# Mutations in a minibinder against a YdhR family protein

The target is a YdhR family protein from Gammaproteobacteria.

Target sequence: MMELHSEWVEIMHIQVVTFSSDISRDDYEAMVLEGAPVWAAVPSLIIKHFVYNFEEHKFGGIYLWEDEESMQEYCKSDLFKSVIEHPAFSDHKSQIFEVHELGRIMQENK

Starting binder sequence: SDQEMALSLARIAINIVVEYASKKKLTEAELQARLQQVYDNFTVYMRAKGMTQAEIDETLRKQREIAKEVIAEERRKNQ

The two are predicted to dock like this:
């Protein structure tokens, strides 16, 4: 039935991408400032948290996606390739999680 | 320059928006709303770089011209 299909809600996804780098704090902050408005244009990306731990030389992005399809399209994109292939970064790792809807919604309503 | 960087980065963001709009067959209103978000976010970027309001206004004008070029090219490819 079309009505049942139209009531299906997309499952939000979290994508965790991490990598290692010897990048300086100043260079990292410049990269974030340049990147943030570009990632803001990515369709159905609710937010990318640019994350860092300078002491452990670990960096990354934590992405919250509205739906799986948009995340998968991003993973095939030149924008994501530029992160994976960036010469300043190494040891790239990626992990994907589905977001439990009731767990999220109850906290958003306070 | 800060302006040249803002234009280069905006071209990347505009291409992302326009390609998506073409693939999903967004209305003109939906496309322009997404492009406006790009301009608003680059205004934040340019203010963070310390650009003057006059420089920001001129750069935004150029970004809108880039969007017209990118839209025209995308429509040509899809004829």

All structures, and all judgments of whether binding rises, falls or holds steady, are computed rather than measured.

## Variant 1

The starting design, the initial incumbent, receives threonine in place of Ile16 and histidine in place of Lys24. Ile16 rests against target Val42 and Pro43, while Lys24 forms a salt bridge with target Glu69. The variant is expected to be a much weaker binder. No reliable complex emerges, so lost nonpolar packing and lost charge pairing are both possible causes.

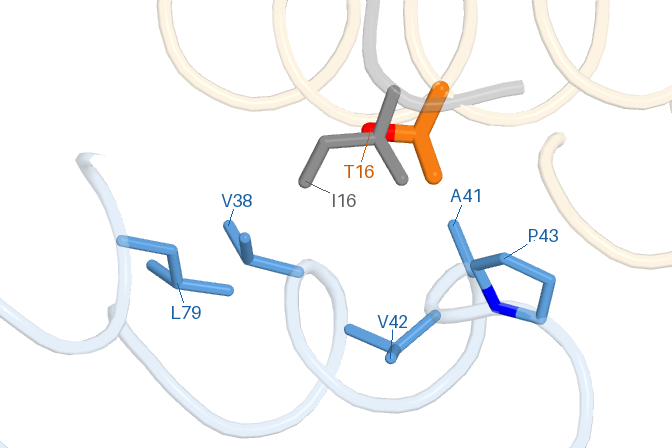
Threonine in place of Ile16 near target Val42 and Pro43, with the old side chain gray, the new one orange and target residues blue. These views use one predicted model apiece and draw its polar contacts as dashes; the text counts only contacts that most of the models share.

## Variant 2

The binder takes tyrosine in place of Lys24, phenylalanine in place of Val38 and arginine in place of Asn41. The original residues respectively pair with target Glu69, graze target Ala41 and lie against target Pro37. A far weaker binder is expected. Its placement is uncertain, but the larger side chains may crowd the interface.

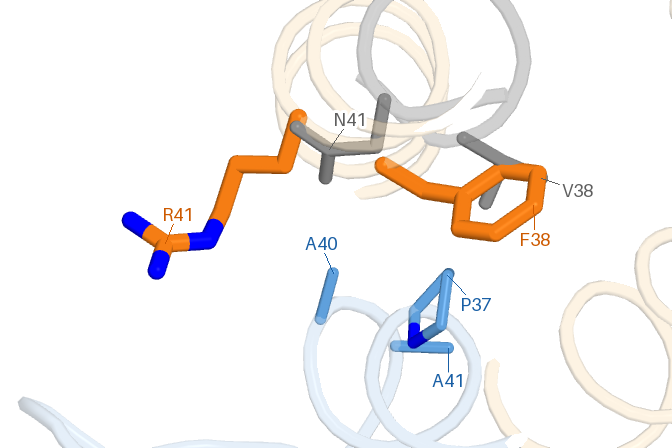
Arginine in place of Asn41 and phenylalanine in place of Val38, with target Pro37, Ala40 and Ala41.

## Variant 3

Phenylalanine goes in place of both Leu9 and Asn41, and histidine in place of Ile16. Leu9 contacts target Glu34 and Val38, Asn41 target Pro37, and Ile16 target Val42 and Pro43. This combination is expected to bind much more weakly. It has no dependable bound position, perhaps because rigid rings fit these sites poorly.

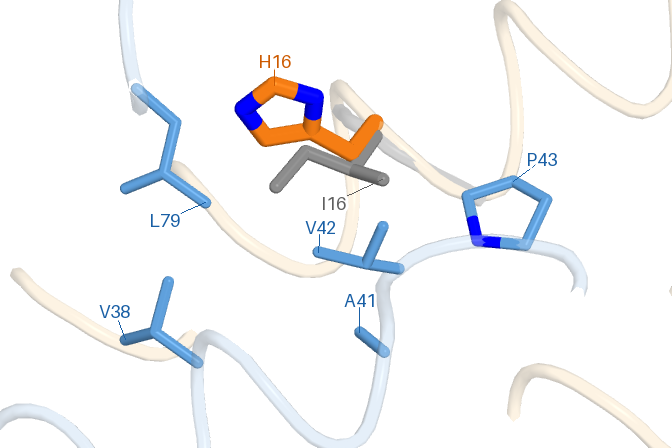
Histidine in place of Ile16, overlaid on the earlier pose, near target Val42 and Pro43.

## Variant 4

This variant has phenylalanine in place of Leu9, asparagine in place of Lys23 and serine in place of Asn41. Leu9 and Asn41 meet target Glu34, Val38 and Pro37, and Lys23 pairs with target Glu73. Expected binding drops sharply, and the complex cannot be modelled convincingly. Phe9 recurs from variant 3, making it a suspect, though it is never tested alone.

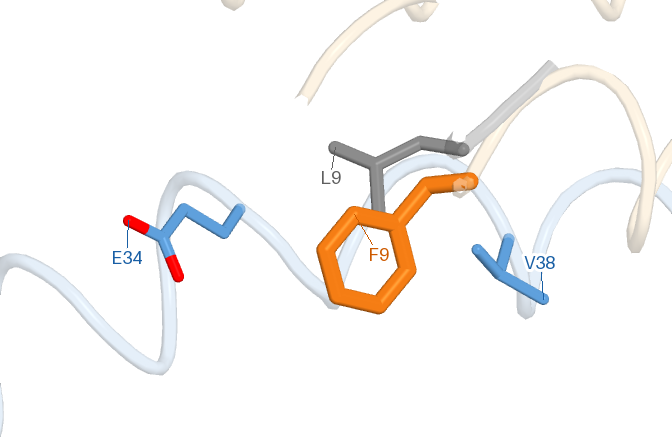
Phenylalanine in place of Leu9, with target Glu34 and Val38.

## Variant 5

The mutations are lysine in place of Met5, lysine in place of Gln37 and glutamate in place of Lys68. Only Met5 has a steady target contact, with Glu34. The result is expected to be a stronger binder and becomes the incumbent. Lys5 keeps that contact, the other new residues make no steady ones, and binder Ile16 gains target Ala41. Positive charge near Glu34 may help, although no salt bridge appears and the mutations' effects cannot be separated.

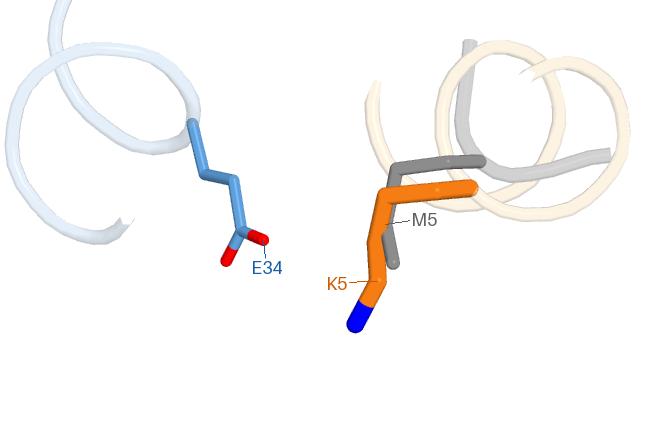
Lysine in place of Met5, beside target Glu34.

## Variant 6

The second helix receives valine in place of Phe42, which leans on target Pro37, and leucine in place of Ala48, which touches target Leu33. A much weaker binder is expected, with no trustworthy pose. Valine may be too short to replace the ring's packing, though Leu48 could also contribute.

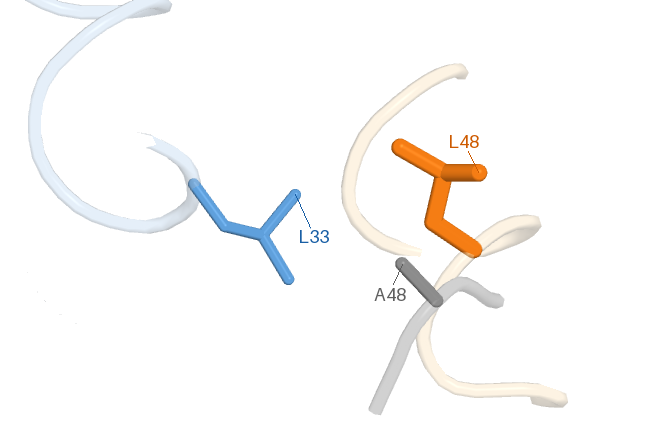
Leucine in place of Ala48, beside target Leu33.

## Variant 7

Here arginine stands in place of Lys5, valine in place of Ala13 and asparagine in place of Tyr45. Lys5 contacts target Glu34, Ala13 brushes target Pro37, Val38 and Ala41, and Tyr45 covers target Leu33 and Glu34. The variant is expected to bind far more weakly. Its position is unresolved, but crowding at 13 or a polar amide beside target Leu33 could be responsible.

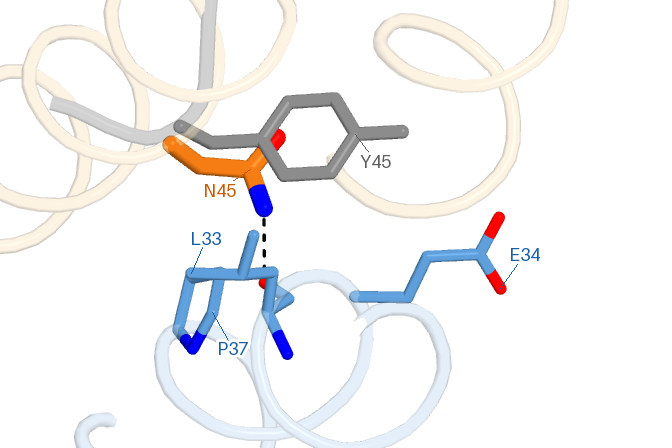
Asparagine in place of Tyr45, with target Leu33, Glu34 and Pro37.

## Variant 8

The binder carries leucine in place of Phe42 and histidine in place of Tyr45, residues that together cover target Pro37, Leu33 and Glu34. Expected binding is much weaker. No credible complex forms in the model, and the more polar histidine may be a poor partner for this largely nonpolar patch.

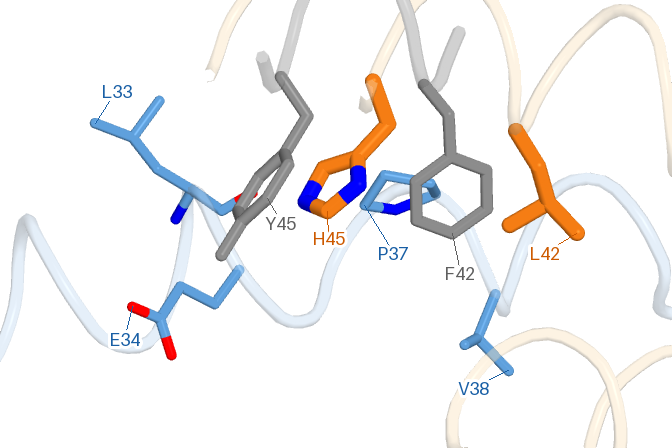
Histidine in place of Tyr45 and leucine in place of Phe42, with target Leu33, Glu34 and Pro37.

## Variant 9

Arginine goes in place of Lys5, which contacts target Glu34, and glutamate in place of Val44, which has no steady target partner. The variant is expected to be a comparable binder, and the incumbent stays. Arg5 adds a salt bridge to Glu34 without a net benefit, while Glu44 makes no lasting contact. This suggests that the other mutations caused the loss in variant 7.

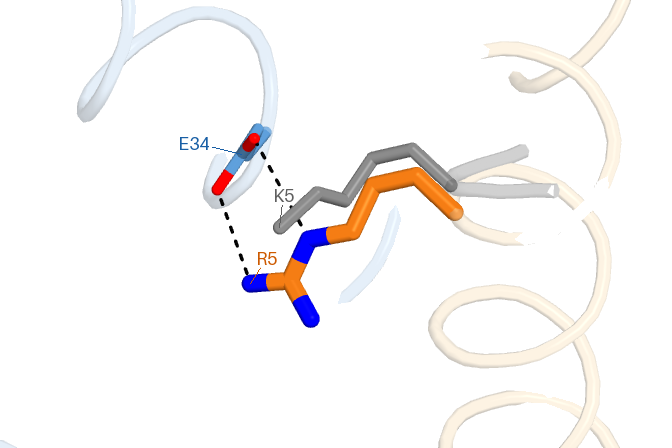
Arginine in place of Lys5, beside target Glu34.

## Variant 10

The first helix takes glutamate in place of Leu9, which sits against target Glu34 and Val38, and alanine in place of Ile12, which skims that valine. This is expected to be a far weaker binder. Both new residues still reach Val38, Ala12 only faintly, but Glu9 brings negative charge close to Glu34. Repulsion and reduced nonpolar surface are likely causes.

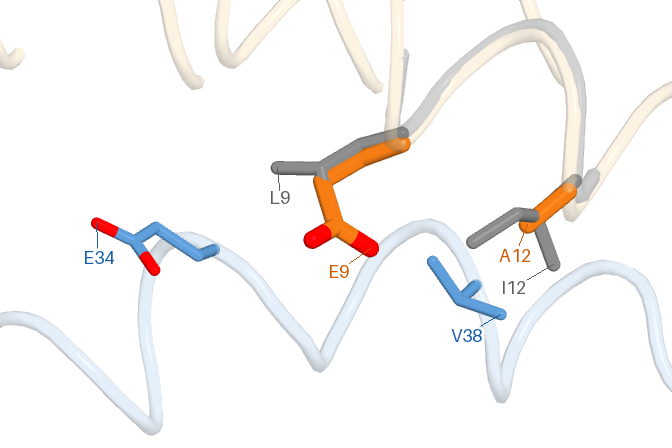
Glutamate in place of Leu9 and alanine in place of Ile12, with target Glu34 and Val38.

## Variant 11

Glutamate is put in place of both Ile12 and Lys49, and leucine in place of Val17. These residues lightly touch target Val38, Leu33 and Ala41, respectively. A large loss of binding is expected. The pose is unreliable, but new carboxylates plausibly clash with a nonpolar surface bordered by target Glu34.

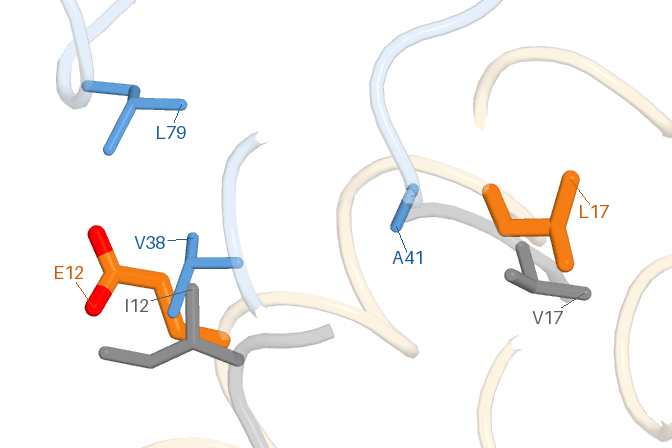
Glutamate in place of Ile12 and leucine in place of Val17, with target Val38, Ala41 and Leu79.

## Variant 12

This variant has isoleucine in place of Leu9, which contacts target Glu34 and Val38, and leucine in place of Phe42, which contacts target Pro37. It is expected to be an equivalent binder and is not retained. Ile9 now meets Glu34 and Pro37, Leu42 keeps Pro37, and binder Ile12 settles onto target Val38. Similar hydrophobic residues apparently suffice, pointing to His45 as the likelier problem in variant 8.

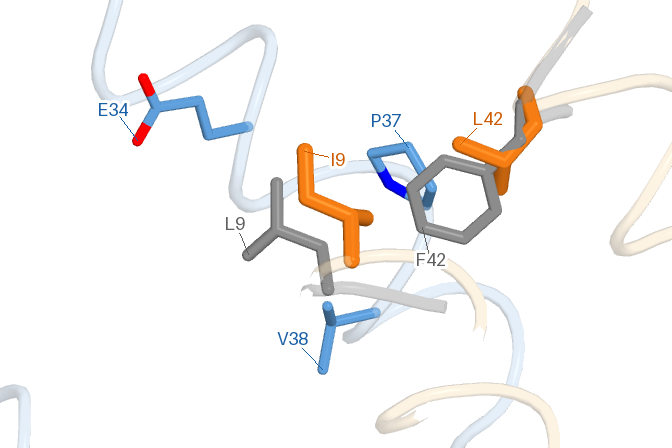
Isoleucine in place of Leu9 and leucine in place of Phe42, with target Glu34, Pro37 and Val38.

## Variant 13

The mutations are serine in place of Thr27, a loop residue without steady target contact, and isoleucine in place of Ala48, which touches target Leu33. A stronger binder is expected, and it becomes the incumbent. Ile48 keeps the Leu33 contact, binder Ile12 gains target Val38, and binder Ile16 loses target Ala41. Fuller hydrophobic packing at 48 is plausible, though an indirect effect of Ser27 remains possible.

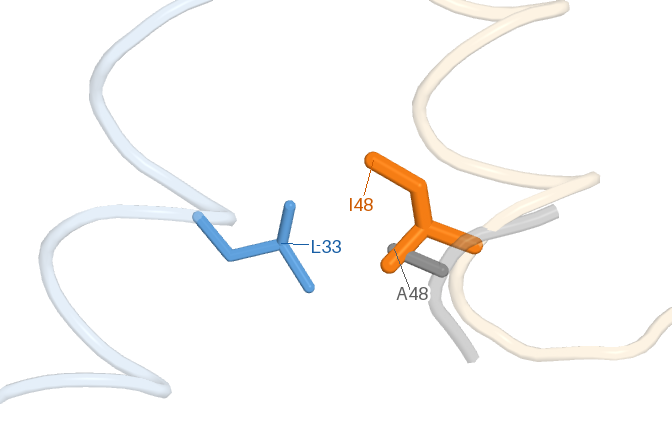
Isoleucine in place of Ala48, beside target Leu33.

## Variant 14

Asparagine goes in place of Leu9, and threonine in place of both Ile16 and Ile48. The outgoing residues contact target Glu34 and Val38, Val42, and Leu33, respectively. The variant is expected to be a much weaker binder. Asn9 hydrogen-bonds to the Glu34 backbone and keeps Val38, Thr16 shifts to target Pro43, and Thr48 stays on Leu33. The hydrogen bond probably cannot repay the lost hydrophobic surface.

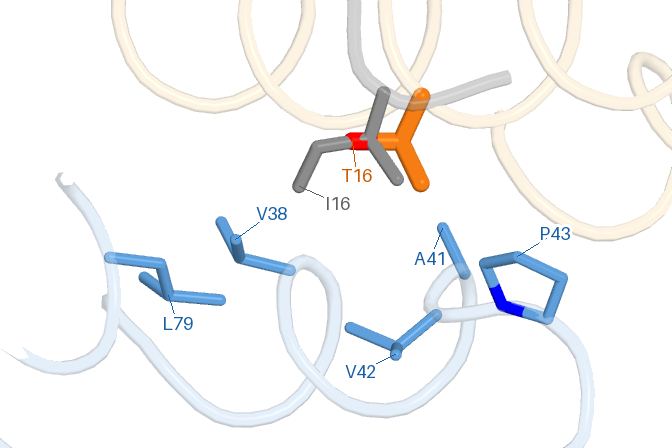
Threonine in place of Ile16, with target Val42 and Pro43.

## Variant 15

The binder receives glycine in place of Tyr45, valine in place of Ile48 and arginine in place of Lys49. All contact target Leu33, and Tyr45 also reaches target Glu34. Weaker binding is expected. Arg49 adds a salt bridge to Glu34, binder Ile16 gains target Ala41 and Pro43, and Val48 keeps Leu33, but Gly45 scarcely reaches it. Thinner packing and glycine's tendency to loosen helices may outweigh the gains.

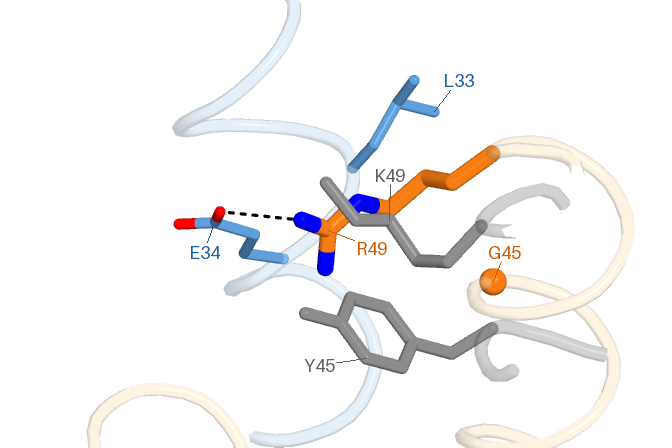
Arginine in place of Lys49 and glycine in place of Tyr45, with target Leu33 and Glu34.

## Variant 16

This variant has arginine in place of Lys23, aspartate in place of Asn41 and valine in place of Tyr45. Lys23 pairs with target Glu73, Asn41 touches target Pro37, and Tyr45 covers target Leu33 and Glu34. It is expected to be a stronger binder and takes over as incumbent.

Arg23 loses the salt bridge, Asp41 keeps Pro37, and Val45 spans Leu33 and Pro37. Binder Lys49 now pairs with Glu34, although binder Asp2 also approaches that acid. Compact valine may preserve nonpolar packing while making room for Lys49, but its contribution is not isolated.

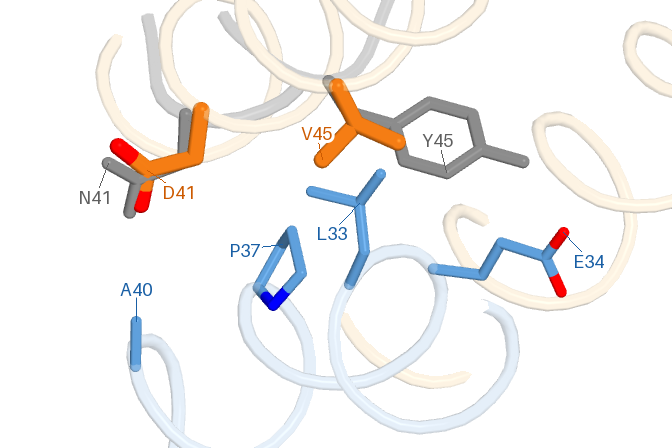
Valine in place of Tyr45 and aspartate in place of Asn41, with target Leu33, Glu34 and Pro37.

## Variant 17

Tyrosine goes in place of both Leu9 and Lys49, and isoleucine in place of Lys37. Leu9 contacts target Glu34 and Val38, Lys49 touches target Leu33 and pairs with Glu34, and Lys37 grazes target Ala40. A far weaker binder is expected. Both tyrosines keep the packing and hydrogen-bond to Glu34, Ile37 has no steady contact, and binder Asp2 no longer crowds Glu34. Neutral, bulky rings may substitute poorly for leucine and a charge pair.

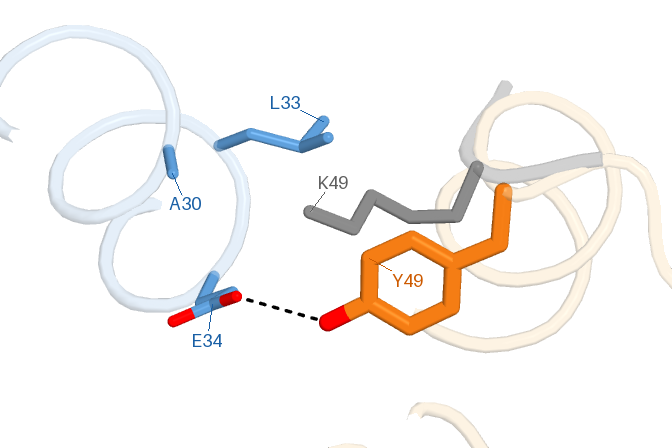
Tyrosine in place of Lys49, with target Ala30, Leu33 and Glu34.

## Variant 18

The mutations are arginine in place of Ile16, phenylalanine in place of Asp41 and valine in place of Phe42. Ile16 rests on target Val42, and the others on target Pro37. The variant is expected to bind much more weakly, with no dependable pose. Charge against the nonpolar Val42 patch may be costly, while the other mutations also appeared in earlier weakened variants.

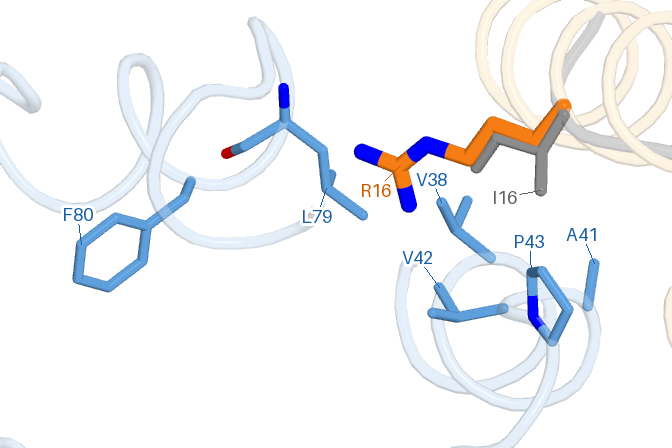
Arginine in place of Ile16, overlaid on the earlier pose, near target Val42 and Pro43.

## Variant 19

The binder takes leucine in place of Ile12, serine in place of Asp41 and valine in place of Ile48, which contact target Val38, Pro37 and Leu33, respectively. It is expected to be a weaker binder. Those contacts persist, and new ones form with target Ala40 and Ala41, but binder Ile16 leaves target Val42 and binder Lys49 loses its packing against target Glu34. These shifts may explain the decline.

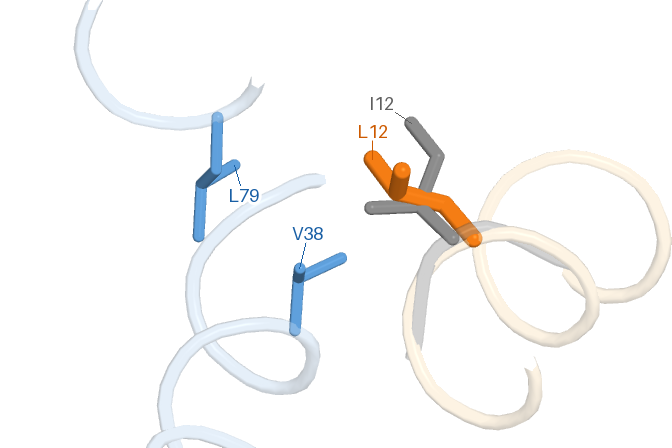
Leucine in place of Ile12, with target Val38 and Leu79.

## Final design and target preferences

Variant 16, which also carries the mutations of variants 5 and 13, is the best design. It has a confidently modelled interface and is expected to be a much stronger binder than the starting design.

Final binder sequence: SDQEKALSLARIAINIVVEYASRKKLSEAELQARLQKVYDDFTVVMRIKGMTQAEIDETLRKQREIAEEVIAEERRKNQ

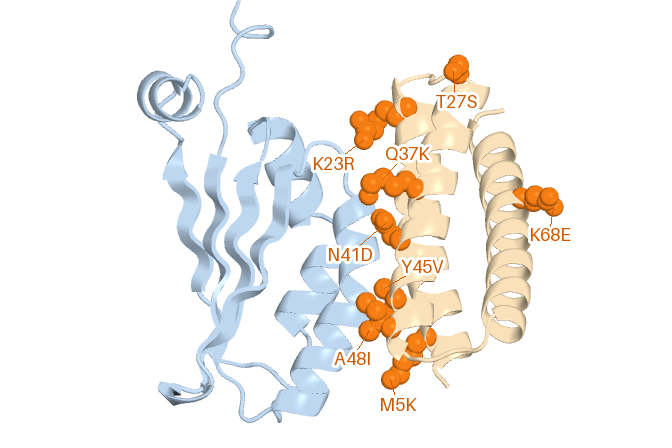
The final complex, with the target pale blue, the binder pale orange and side chains that differ from the start as orange spheres.

The predictions favor hydrophobic coverage of the target's helical surface and adjoining loop. Binder Leu9 and Ile12 cover target Val38, while binder Ile16 and Tyr20 meet target Val42 and Pro43. Binder Asp41, Phe42 and Val45 surround target Pro37, and binder Val45 and Ile48 cover target Leu33. Isoleucine at 9 together with leucine at 42 is tolerated.

They also favor positive charge around target Glu34, supplied by binder Lys5 and Lys49, whereas the original salt bridges to target Glu69 and Glu73 appear dispensable. Although mutations were always tested in combination, the predictions argue against polar or aromatic residues at binder position 9, polar ones at 16, bulky ones at 41, valine at 42, polar residues or glycine at 45, and added acids facing target Glu34.